Q: A serine at the start of a target helix lies where the binder's CDR1 and CDR2 loops converge. The target is a carrier domain-containing protein from Caulobacteraceae, possibly just one domain of it, and the binder is a nanobody.

Target sequence: MIAEQRRAACDPRIDGIVQGLLAKRGRPAVTDLDQDLNEAGLTSVDMVNLMLAVEGEFDIEIPAALMKPEHFRTLRAIEALVAKVTAA

Starting nanobody: QVQLVETGGGSVQAGDSLTLSCAASERTSIPIVIGWYRQVPGKEREPVAALEVWVGKRNYADSVEGRFTISRDNAKNTMYLRMSSLKPEDTAVYYCAADVLPPSRTQEDYWGQGTQVTVSS

The predicted pose of the binder on its target:
């Protein structure tokens, strides 16, 4: 795997969930791991649906203490959250 | 079960200010959208103000924009509606509402009992 590609690319499962929600809203794809997803057009309901889809895709239960907007604001934050929950 | 309790209603004169509070009874549900509605007898309940909690966006009815402000105190699990420059047309029963995600992962909405606001000219 190429180090440059890892820094630019997101886990395909997380990427697919987020791009699917954006497409449902008629919004362009997000390519920057640090782009704010609510500025990209996702609503608070979308953010909750994103969290639920991540739980289902990764077969995890995100603790209530980690169900905070900051953990879902960017693709990078979502990846970090999933890594943290699966490592536990 | 979440219970929402409104306080702060009352009778005031046109031009006065009033702040409504809405306290939630428990903290295990994650709020998604919180807001205020109002109802005049014989009319349908109408939205007044809403806060999209996860993205921080506030929305107001045209009739109250610039006069009303919705806010939330996360530490107290309480939301507020600050009403300025009140008009007789603002007379109504005000309800708080919350759309939440409980531990069951089934989104649910809850309503308060309502508090009367009466604005005299």
């Amino acid at each position: 795997m190429i180090a440059e590609q890892r820094r630019a690319a997101c886990d395909p499962r997380i990427d697919g969930i987020v791009q699917g929600l954006l497409a449902k809203r008629g919004r362009p794809a997000v390519t920057d791991l640090d782009q704010d997803l609510n500025e990209a057009g996702l609503t608070s309901v979308d953010m909750v649906n994103l969290m639920l889809a991540v739980e289902g895709e990764f077969d995890i239960e995100i603790p209530a203490a980690l169900m905070k907007p900051e953990h879902f604001r960017t693709l990078r934050a979502i990846e970090a959250l999933v890594a943290k929950v699966t490592a536990a | 079960q979440v219970q929402l309790v409104e306080t702060g209603g009352g009778s005031v004169q046109a031009g006065d200010s009033l702040t409504l509070s809405c306290a939630a009874s428990e903290r295990t549900s994650i709020p998604i959208v919180i807001g205020w509605y109002r109802q005049v007898p014989g009319k349908e309940r109408e939205p007044v103000a809403a806060l999209e909690v996860w993205v921080g966006k506030r929305n107001y009815a045209d009739s109250v924009e610039g006069r009303f402000t919705i806010s939330r105190d996360n530490a107290k699990n309480t939301m507020y509606l600050r009403m300025s420059s009140l008009k007789p047309e603002d007379t109504a029963v005000y309800y708080c509402a919350a759309d939440v995600l409980p531990p069951s992962r089934t989104q649910e909405d809850y309503w308060g009992q309502g508090t009367q606001v009466t604005v005299s000219s």

How do the two meet?

A: That serine is the target's Ser44, with numbering sequential along each chain and not by an antibody scheme. CDR2 hydrogen-bonds to it, CDR1 lies against nearby hydrophobic side chains, and CDR3 reaches along the helix to the target's Leu52 and Glu55. All the structures here are models, so every effect on binding is a prediction, not a measurement. Each variant is compared with the reference, the best design so far.

Q: The binder's Val55 rests against the target's Asn38 and Thr43, and its backbone hydrogen-bonds to Ser44. What does Val55Gly do?

A: It is predicted to weaken binding, so the starting design remains the reference. Glycine only grazes the target's Asn38 and Ser44. Removing the side chain probably both costs packing and loosens the backbone that made the hydrogen bond.

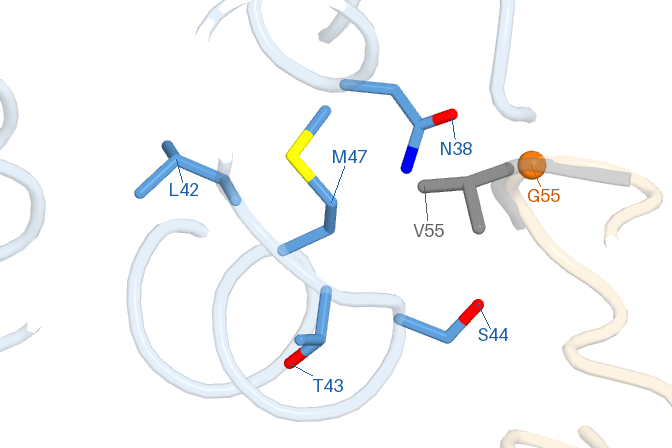
Val55Gly, with the old side chain in gray, the new residue in orange and target residues, including Asn38, Thr43 and Ser44, in blue. Each close-up shows one of several predicted models, with close polar atoms joined by dashes; the text counts only contacts that most of the models share.

Q: What about Pro31Leu + Gln107Phe? Pro31 has no stable contact, while Gln107 hydrogen-bonds to the target's Asn49.

A: Computed binding is about the same, and neither mutation is kept. Leu31 finds no lasting partner, and Phe107 lies against the target's Val48 and Leu52. Hydrophobic packing may make up for the lost hydrogen bond, though the two mutations cannot be judged separately.

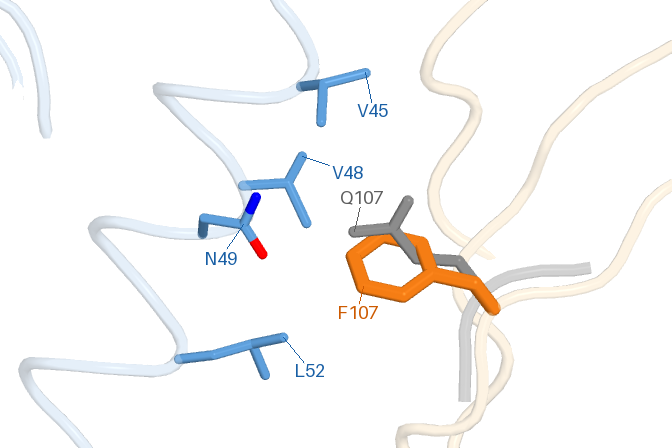
Gln107Phe beside the target's Val48, Asn49 and Leu52.

Q: Arg105 in CDR3 leans on the target's Leu52, forms a salt bridge with Glu55 and hydrogen-bonds to the backbone of Ile62. How does Arg105Asp fare?

A: Computed binding goes down sharply, and the nanobody can no longer be placed reliably on the target. Aspartate is short, cannot donate that hydrogen bond, and would likely be repelled by the target's Glu55.

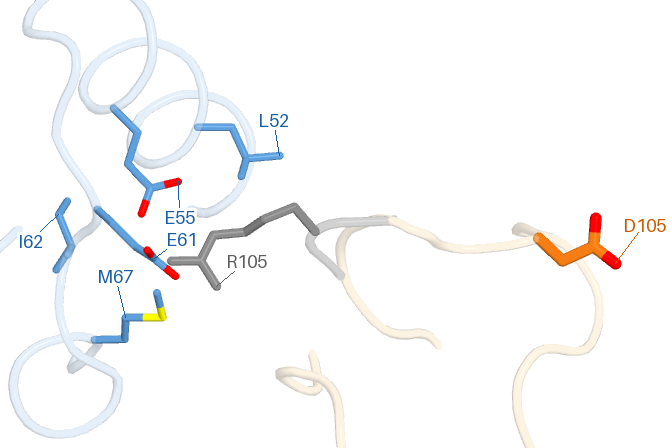
Arg105Asp laid onto the reference pose, near the target's Leu52, Glu55 and Ile62.

Q: And Arg105Glu, replacing the same arginine and its contacts with a longer acid?

A: This is expected to reduce affinity greatly, again with no dependable binding geometry. Extra reach does not seem to help when it brings negative charge toward the target's Glu55 and Glu61. Arginine stays.

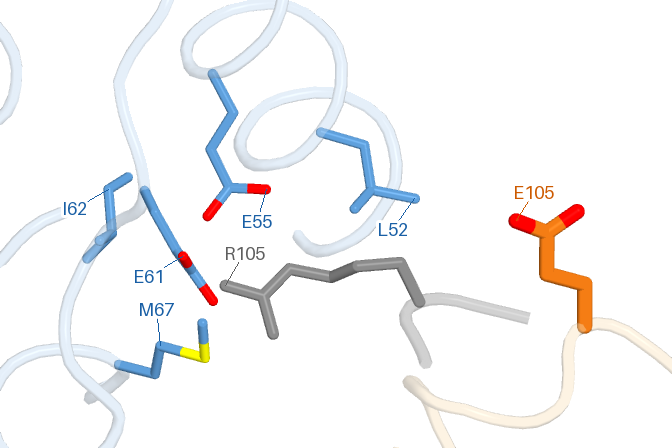
Arg105Glu laid onto the reference pose, near the target's Glu55, Glu61 and Ile62.

Q: Neither Val33 nor Gly56 of the binder touches the target consistently. What happens with Val33Ile + Gly56Asp?

A: The pair is predicted to strengthen binding, and this variant becomes the reference. Ile33 just brushes the target's Val45, Asp56 has no stable contact, and the binder's Arg105 gains packing against the target's Met67. The loops may settle more favorably, but these small changes do not clearly explain the gain, and neither mutation can take the credit alone.

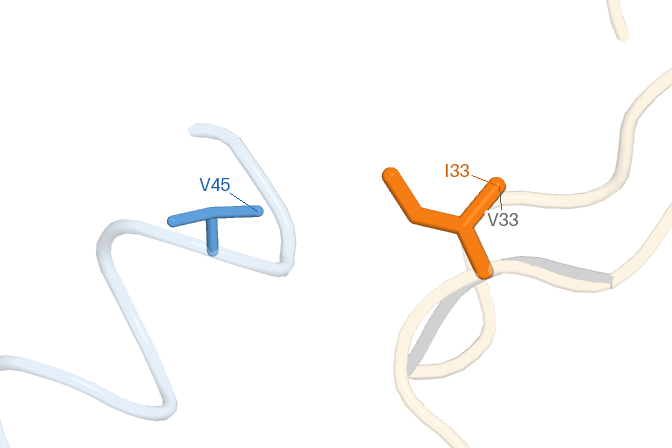
Val33Ile beside the target's Val45.

Q: With Asp56 next door, the binder's Val55 still meets the target's Asn38, Thr43 and Ser44. What does Val55Gly do in this setting?

A: Here computed binding goes down steeply, so valine is retained. As before, glycine makes only glancing contact with the target's Asn38 and Ser44 and loses the backbone hydrogen bond. The two results suggest that valine helps hold this part of CDR2 in place.

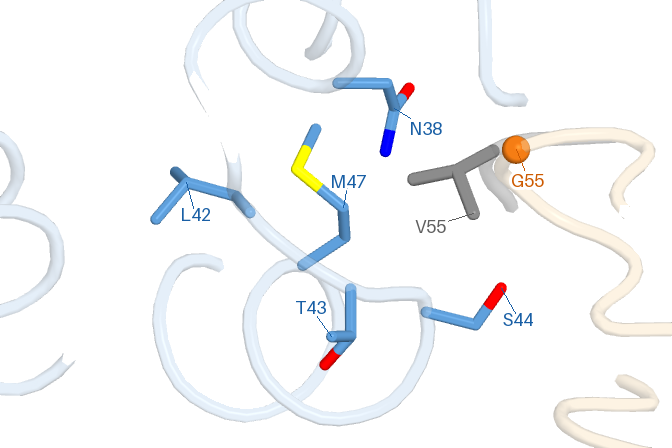
Val55Gly with the target's Asn38, Thr43 and Ser44.

Q: Glu108 in CDR3 has no regular partner on the target. What comes of Glu108Pro?

A: It is expected to reduce affinity substantially and is dropped. Proline makes no stable contact either, but the binder's Trp54 loses its packing with the target's Val48 and Phe72, and Leu101 loses the target's Leu52. Proline restricts the backbone, so it may reshape CDR3 and shift how the whole nanobody sits.

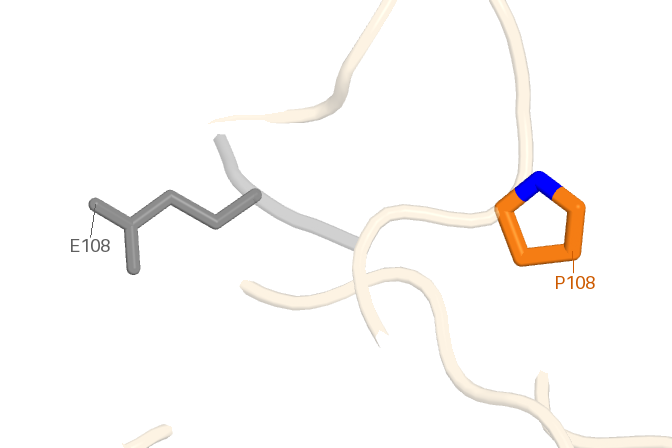
Glu108Pro, with the old binder laid onto the new pose and no target residue close enough to draw.

Q: The binder's Leu101 sits against the target's Val48 and Leu52. How about Leu101Pro?

A: That is predicted to weaken binding severely, leaving the arrangement of the complex uncertain. Proline lacks leucine's reach toward this hydrophobic patch and may also distort the loop. The reference keeps leucine.

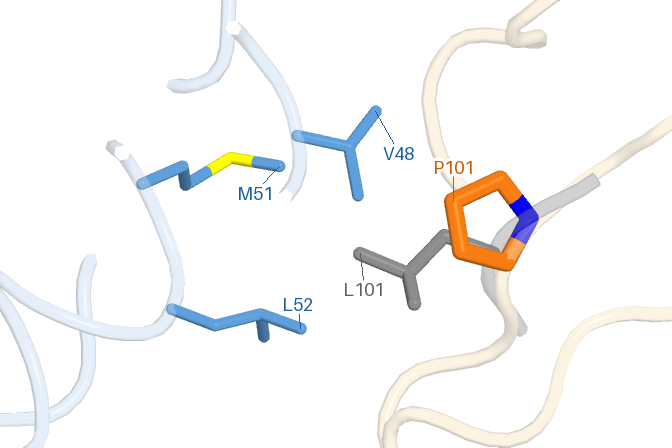
Leu101Pro near the target's Val48, Met51 and Leu52.

Q: Ile32 in CDR1 nestles against the target's Ser44, Val45 and Val48. What is the effect of Ile32Phe?

A: Computed binding goes down, so isoleucine stays. Phe32 still contacts both valines, and its backbone hydrogen-bonds to Ser44. The binder's Gln107 picks up packing with the target's Val48 and a hydrogen bond to Asn49, but the binder's Trp54 loses Val48. The larger ring may crowd its neighbors, at a cost the added contacts do not repay.

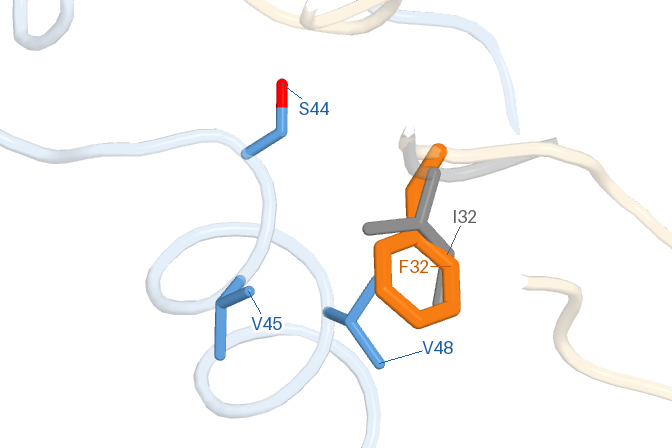
Ile32Phe against the target's Ser44, Val45 and Val48.

Q: What of Ile30Asn + Arg105Phe? Both original residues touch the target's Met67, and the arginine also engages Leu52, Glu55 and Ile62.

A: Together they are expected to reduce affinity by a wide margin, and no trustworthy placement emerges. Asparagine makes a hydrophobic contact polar, while phenylalanine cannot supply arginine's salt bridge or side-chain hydrogen bond. Either could be responsible, and neither is kept.

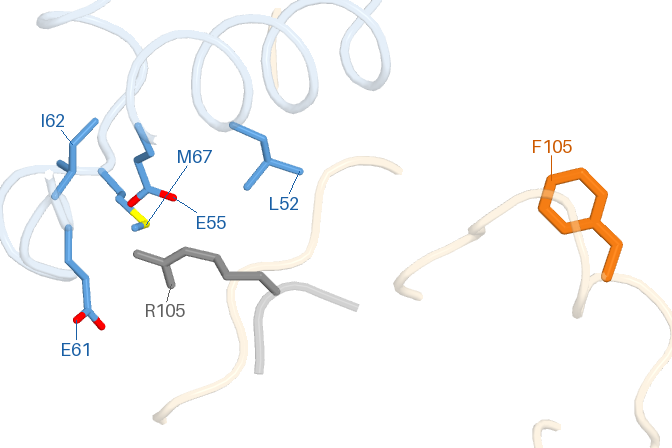
Arg105Phe laid onto the reference pose, near the target's Leu52, Glu55 and Met67.

Q: Trp54 in CDR2 lies among the target's Ser44, Met47, Val48, Met67, Lys68, Pro69 and Phe72, with a backbone hydrogen bond to Ser44. What does Trp54Val do?

A: Computed binding goes far down. Valine keeps the hydrogen bond but packs only with the target's Ser44 and Met47. The binder's Val55 gains the target's Met47, while Arg105 loses the target's Met67. A small side chain probably leaves much of this hydrophobic pocket empty, so tryptophan remains.

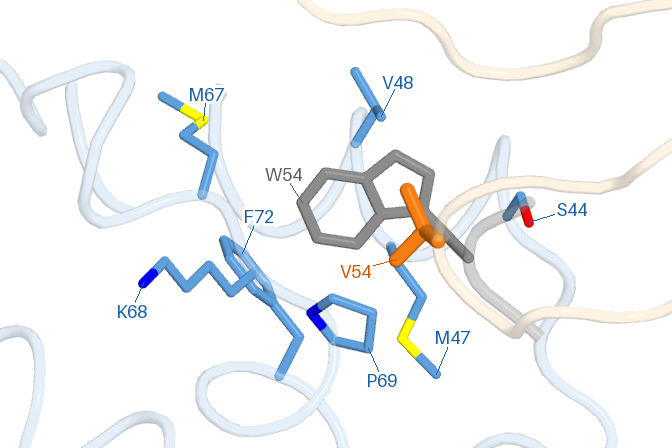
Trp54Val among target residues including Met47, Val48, Met67, Pro69 and Phe72.

Q: Ile32Glu + Arg105Tyr changes the isoleucine on the target's Val45 and Val48 and the arginine paired with its Glu55. What follows?

A: The variant is predicted to weaken binding greatly and is set aside. It has no well-defined position on the target. Burying a charge against valines is likely costly, as is giving up the salt bridge, but the share of each is unknown.

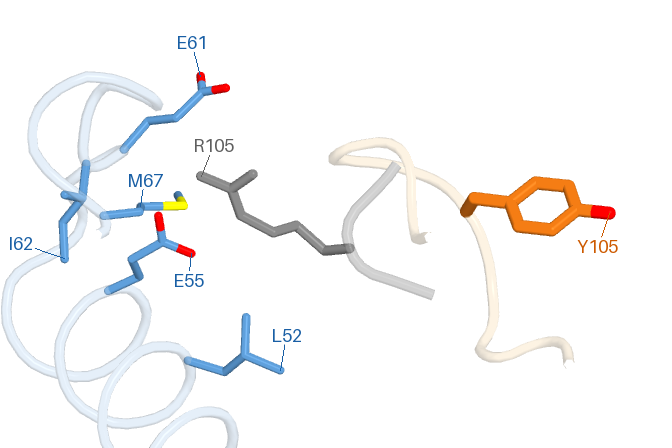
Arg105Tyr laid onto the reference pose, near the target's Leu52, Glu55 and Ile62.

Q: The binder's Ile33 skims the target's Val45, and its Glu52 hydrogen-bonds to the target's Ser44 backbone. How does Ile33Tyr + Glu52Leu turn out?

A: Computed binding goes down heavily, with no convincing docked arrangement, and the reference stands. Leucine's side chain cannot accept the hydrogen bond, and tyrosine may be too bulky for its spot. The pair does not reveal which matters more.

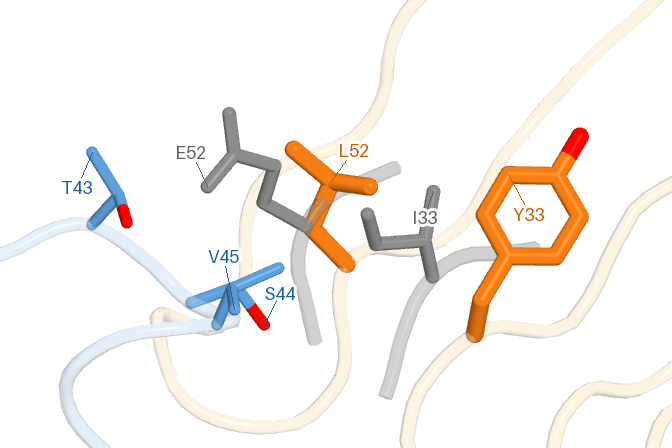
Ile33Tyr + Glu52Leu near the target's Thr43, Ser44 and Val45.

Q: And Ile32Met + Arg105Ile, again replacing the residues that meet the target's Val45 and Val48 and its Glu55?

A: This is expected to reduce affinity markedly, and the binding geometry is unresolved. Methionine remains hydrophobic but changes shape, while isoleucine gives up arginine's polar interactions. Every replacement of Arg105 so far goes with a large predicted loss, which casts suspicion on that position without clearing Met32. Both mutations are discarded.

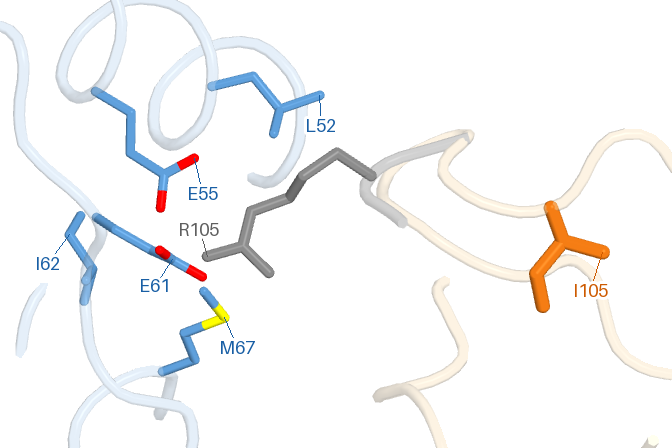
Arg105Ile laid onto the reference pose, near the target's Leu52, Glu55 and Met67.

Q: Pro102 in CDR3 makes no sustained contact with the target. What about Pro102Leu?

A: Computed binding goes up, and Leu102 joins Ile33 and Asp56 in the reference. The leucine has no stable contact itself. Elsewhere, the binder's Gln107 gains a hydrogen bond to the target's Asn49, and Arg105 leaves the target's Met67. Releasing proline's backbone constraint may let CDR3 settle better, though the contacts alone do not establish that.

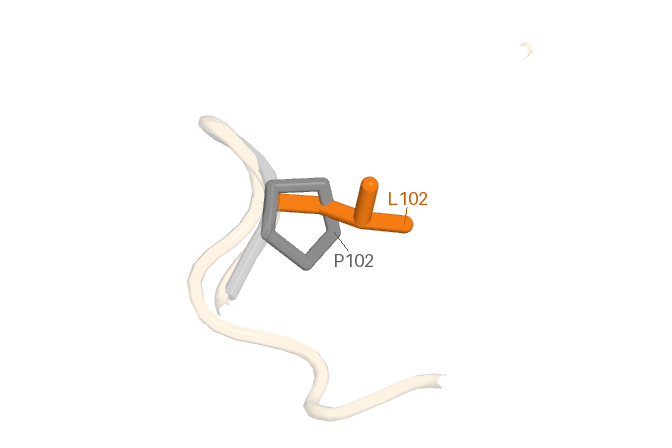
Pro102Leu, with no target residue near enough to draw.

Q: With Gln107 hydrogen-bonded to the target's Asn49, what does Gln107Ile do?

A: Predicted affinity is essentially unchanged, so glutamine stays. Isoleucine only lightly touches the target's Val48 and Asn49. Along with the earlier variant carrying phenylalanine here, this suggests that the hydrogen bond contributes little overall.

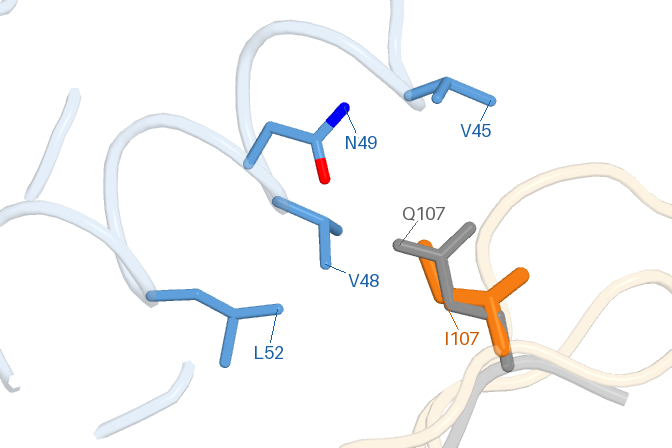
Gln107Ile beside the target's Val48 and Asn49.

Q: The binder's Leu101 still covers the target's Val48 and Leu52. How does Leu101Tyr compare?

A: It is predicted to weaken binding considerably and is not kept. Tyrosine contacts the same residues, while the binder's Arg105 regains the target's Met67 and Gln107 loses its bond to the target's Asn49. Those shifts hardly explain so large a loss. The patch may suit leucine's shape better than either proline or a broad, polar-tipped ring.

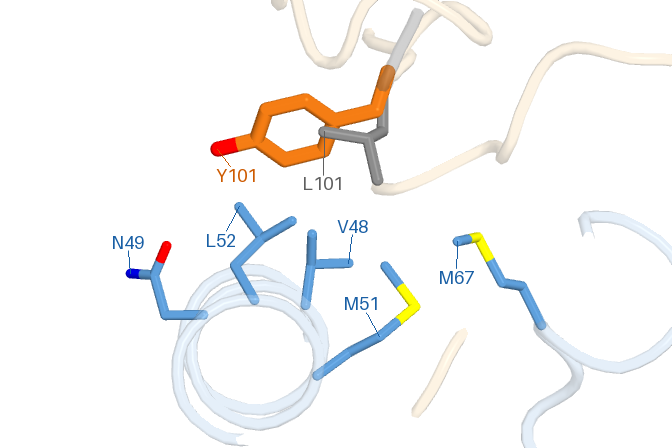
Leu101Tyr near the target's Val48, Asn49, Leu52 and Met67.

Q: In the reference, the binder's Glu52 hydrogen-bonds to the target's Ser44 through both side chain and backbone. What happens with Glu52Tyr?

A: Computed binding goes down a long way, so glutamate stays. Tyrosine merely rests against Ser44, and the binder's Val53 and Val55 lose their backbone hydrogen bonds to that serine. The binder's Ile32 gains one and Val55 now packs there, apparently without compensating. Glutamate probably helps organize CDR2 around the serine.

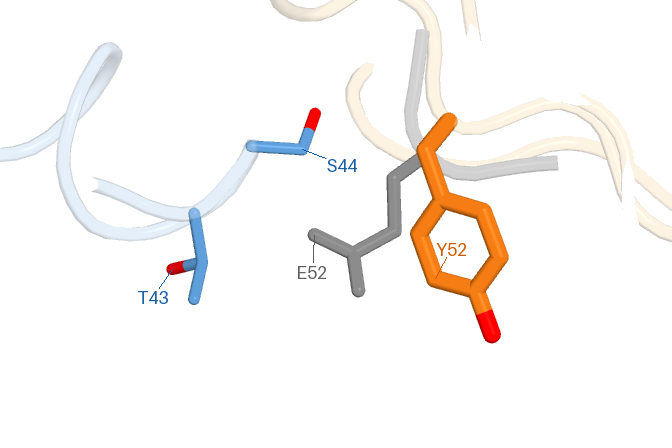
Glu52Tyr beside the target's Thr43 and Ser44.

Q: Asp99 in CDR3 makes only faint contact with the target's Val45. What does Asp99Leu bring?

A: It is expected to enhance affinity and enters the reference. Leucine's contact with Val45 is just as faint, so the contacts do not explain the gain. One possibility is that an uncharged side chain is easier to shield from water beside this hydrophobic surface.

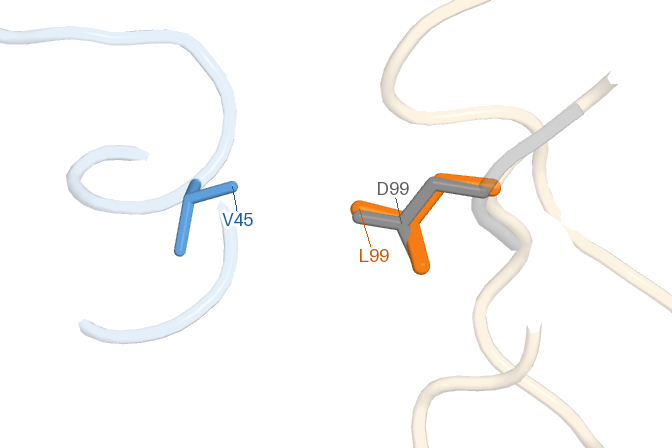
Asp99Leu beside the target's Val45.

Q: Which design comes out best overall?

A: The one carrying Val33Ile + Gly56Asp + Asp99Leu + Pro102Leu. It is predicted to bind far more strongly than the starting nanobody, and its interface is modeled with confidence.

Final sequence: QVQLVETGGGSVQAGDSLTLSCAASERTSIPIIIGWYRQVPGKEREPVAALEVWVDKRNYADSVEGRFTISRDNAKNTMYLRMSSLKPEDTAVYYCAALVLLPSRTQEDYWGQGTQVTVSS

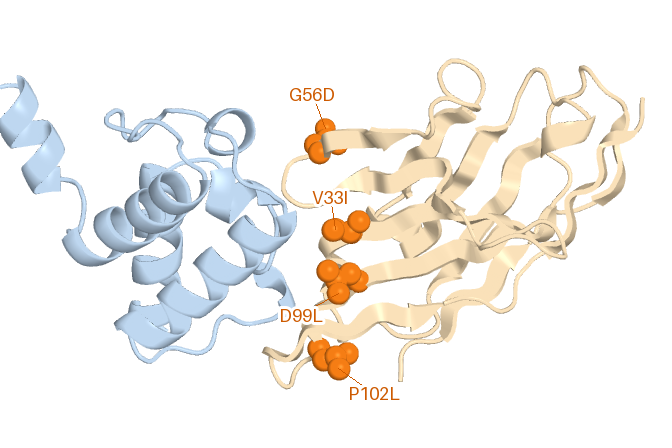
The whole final complex, with the target in pale blue, the binder in pale orange and side chains that differ from the start as orange spheres.

Q: What does this target want from a binder?

A: In CDR2, the predictions favor a large aromatic side chain, Trp54, in the pocket lined by the target's Met47, Val48, Met67, Pro69 and Phe72. Beside it they favor a hydrogen-bond acceptor, Glu52, and a compact hydrophobic residue, Val55, around the target's Ser44. Branched aliphatic side chains at the binder's Ile32 and Leu101 suit the target's strip of Val45, Val48 and Leu52. The long, positive Arg105 matches the target's Glu55 and Ile62 backbone.

The predicted gains come from leaving those residues intact and changing positions with little direct contact: leucine at 99 and 102, and Ile33 together with Asp56. Binder position 107 appears tolerant. The predictions disfavor an acid at 105, smaller residues at 54 or 55, aromatic rings at 32, 52 or 101, and proline at 101 or 108.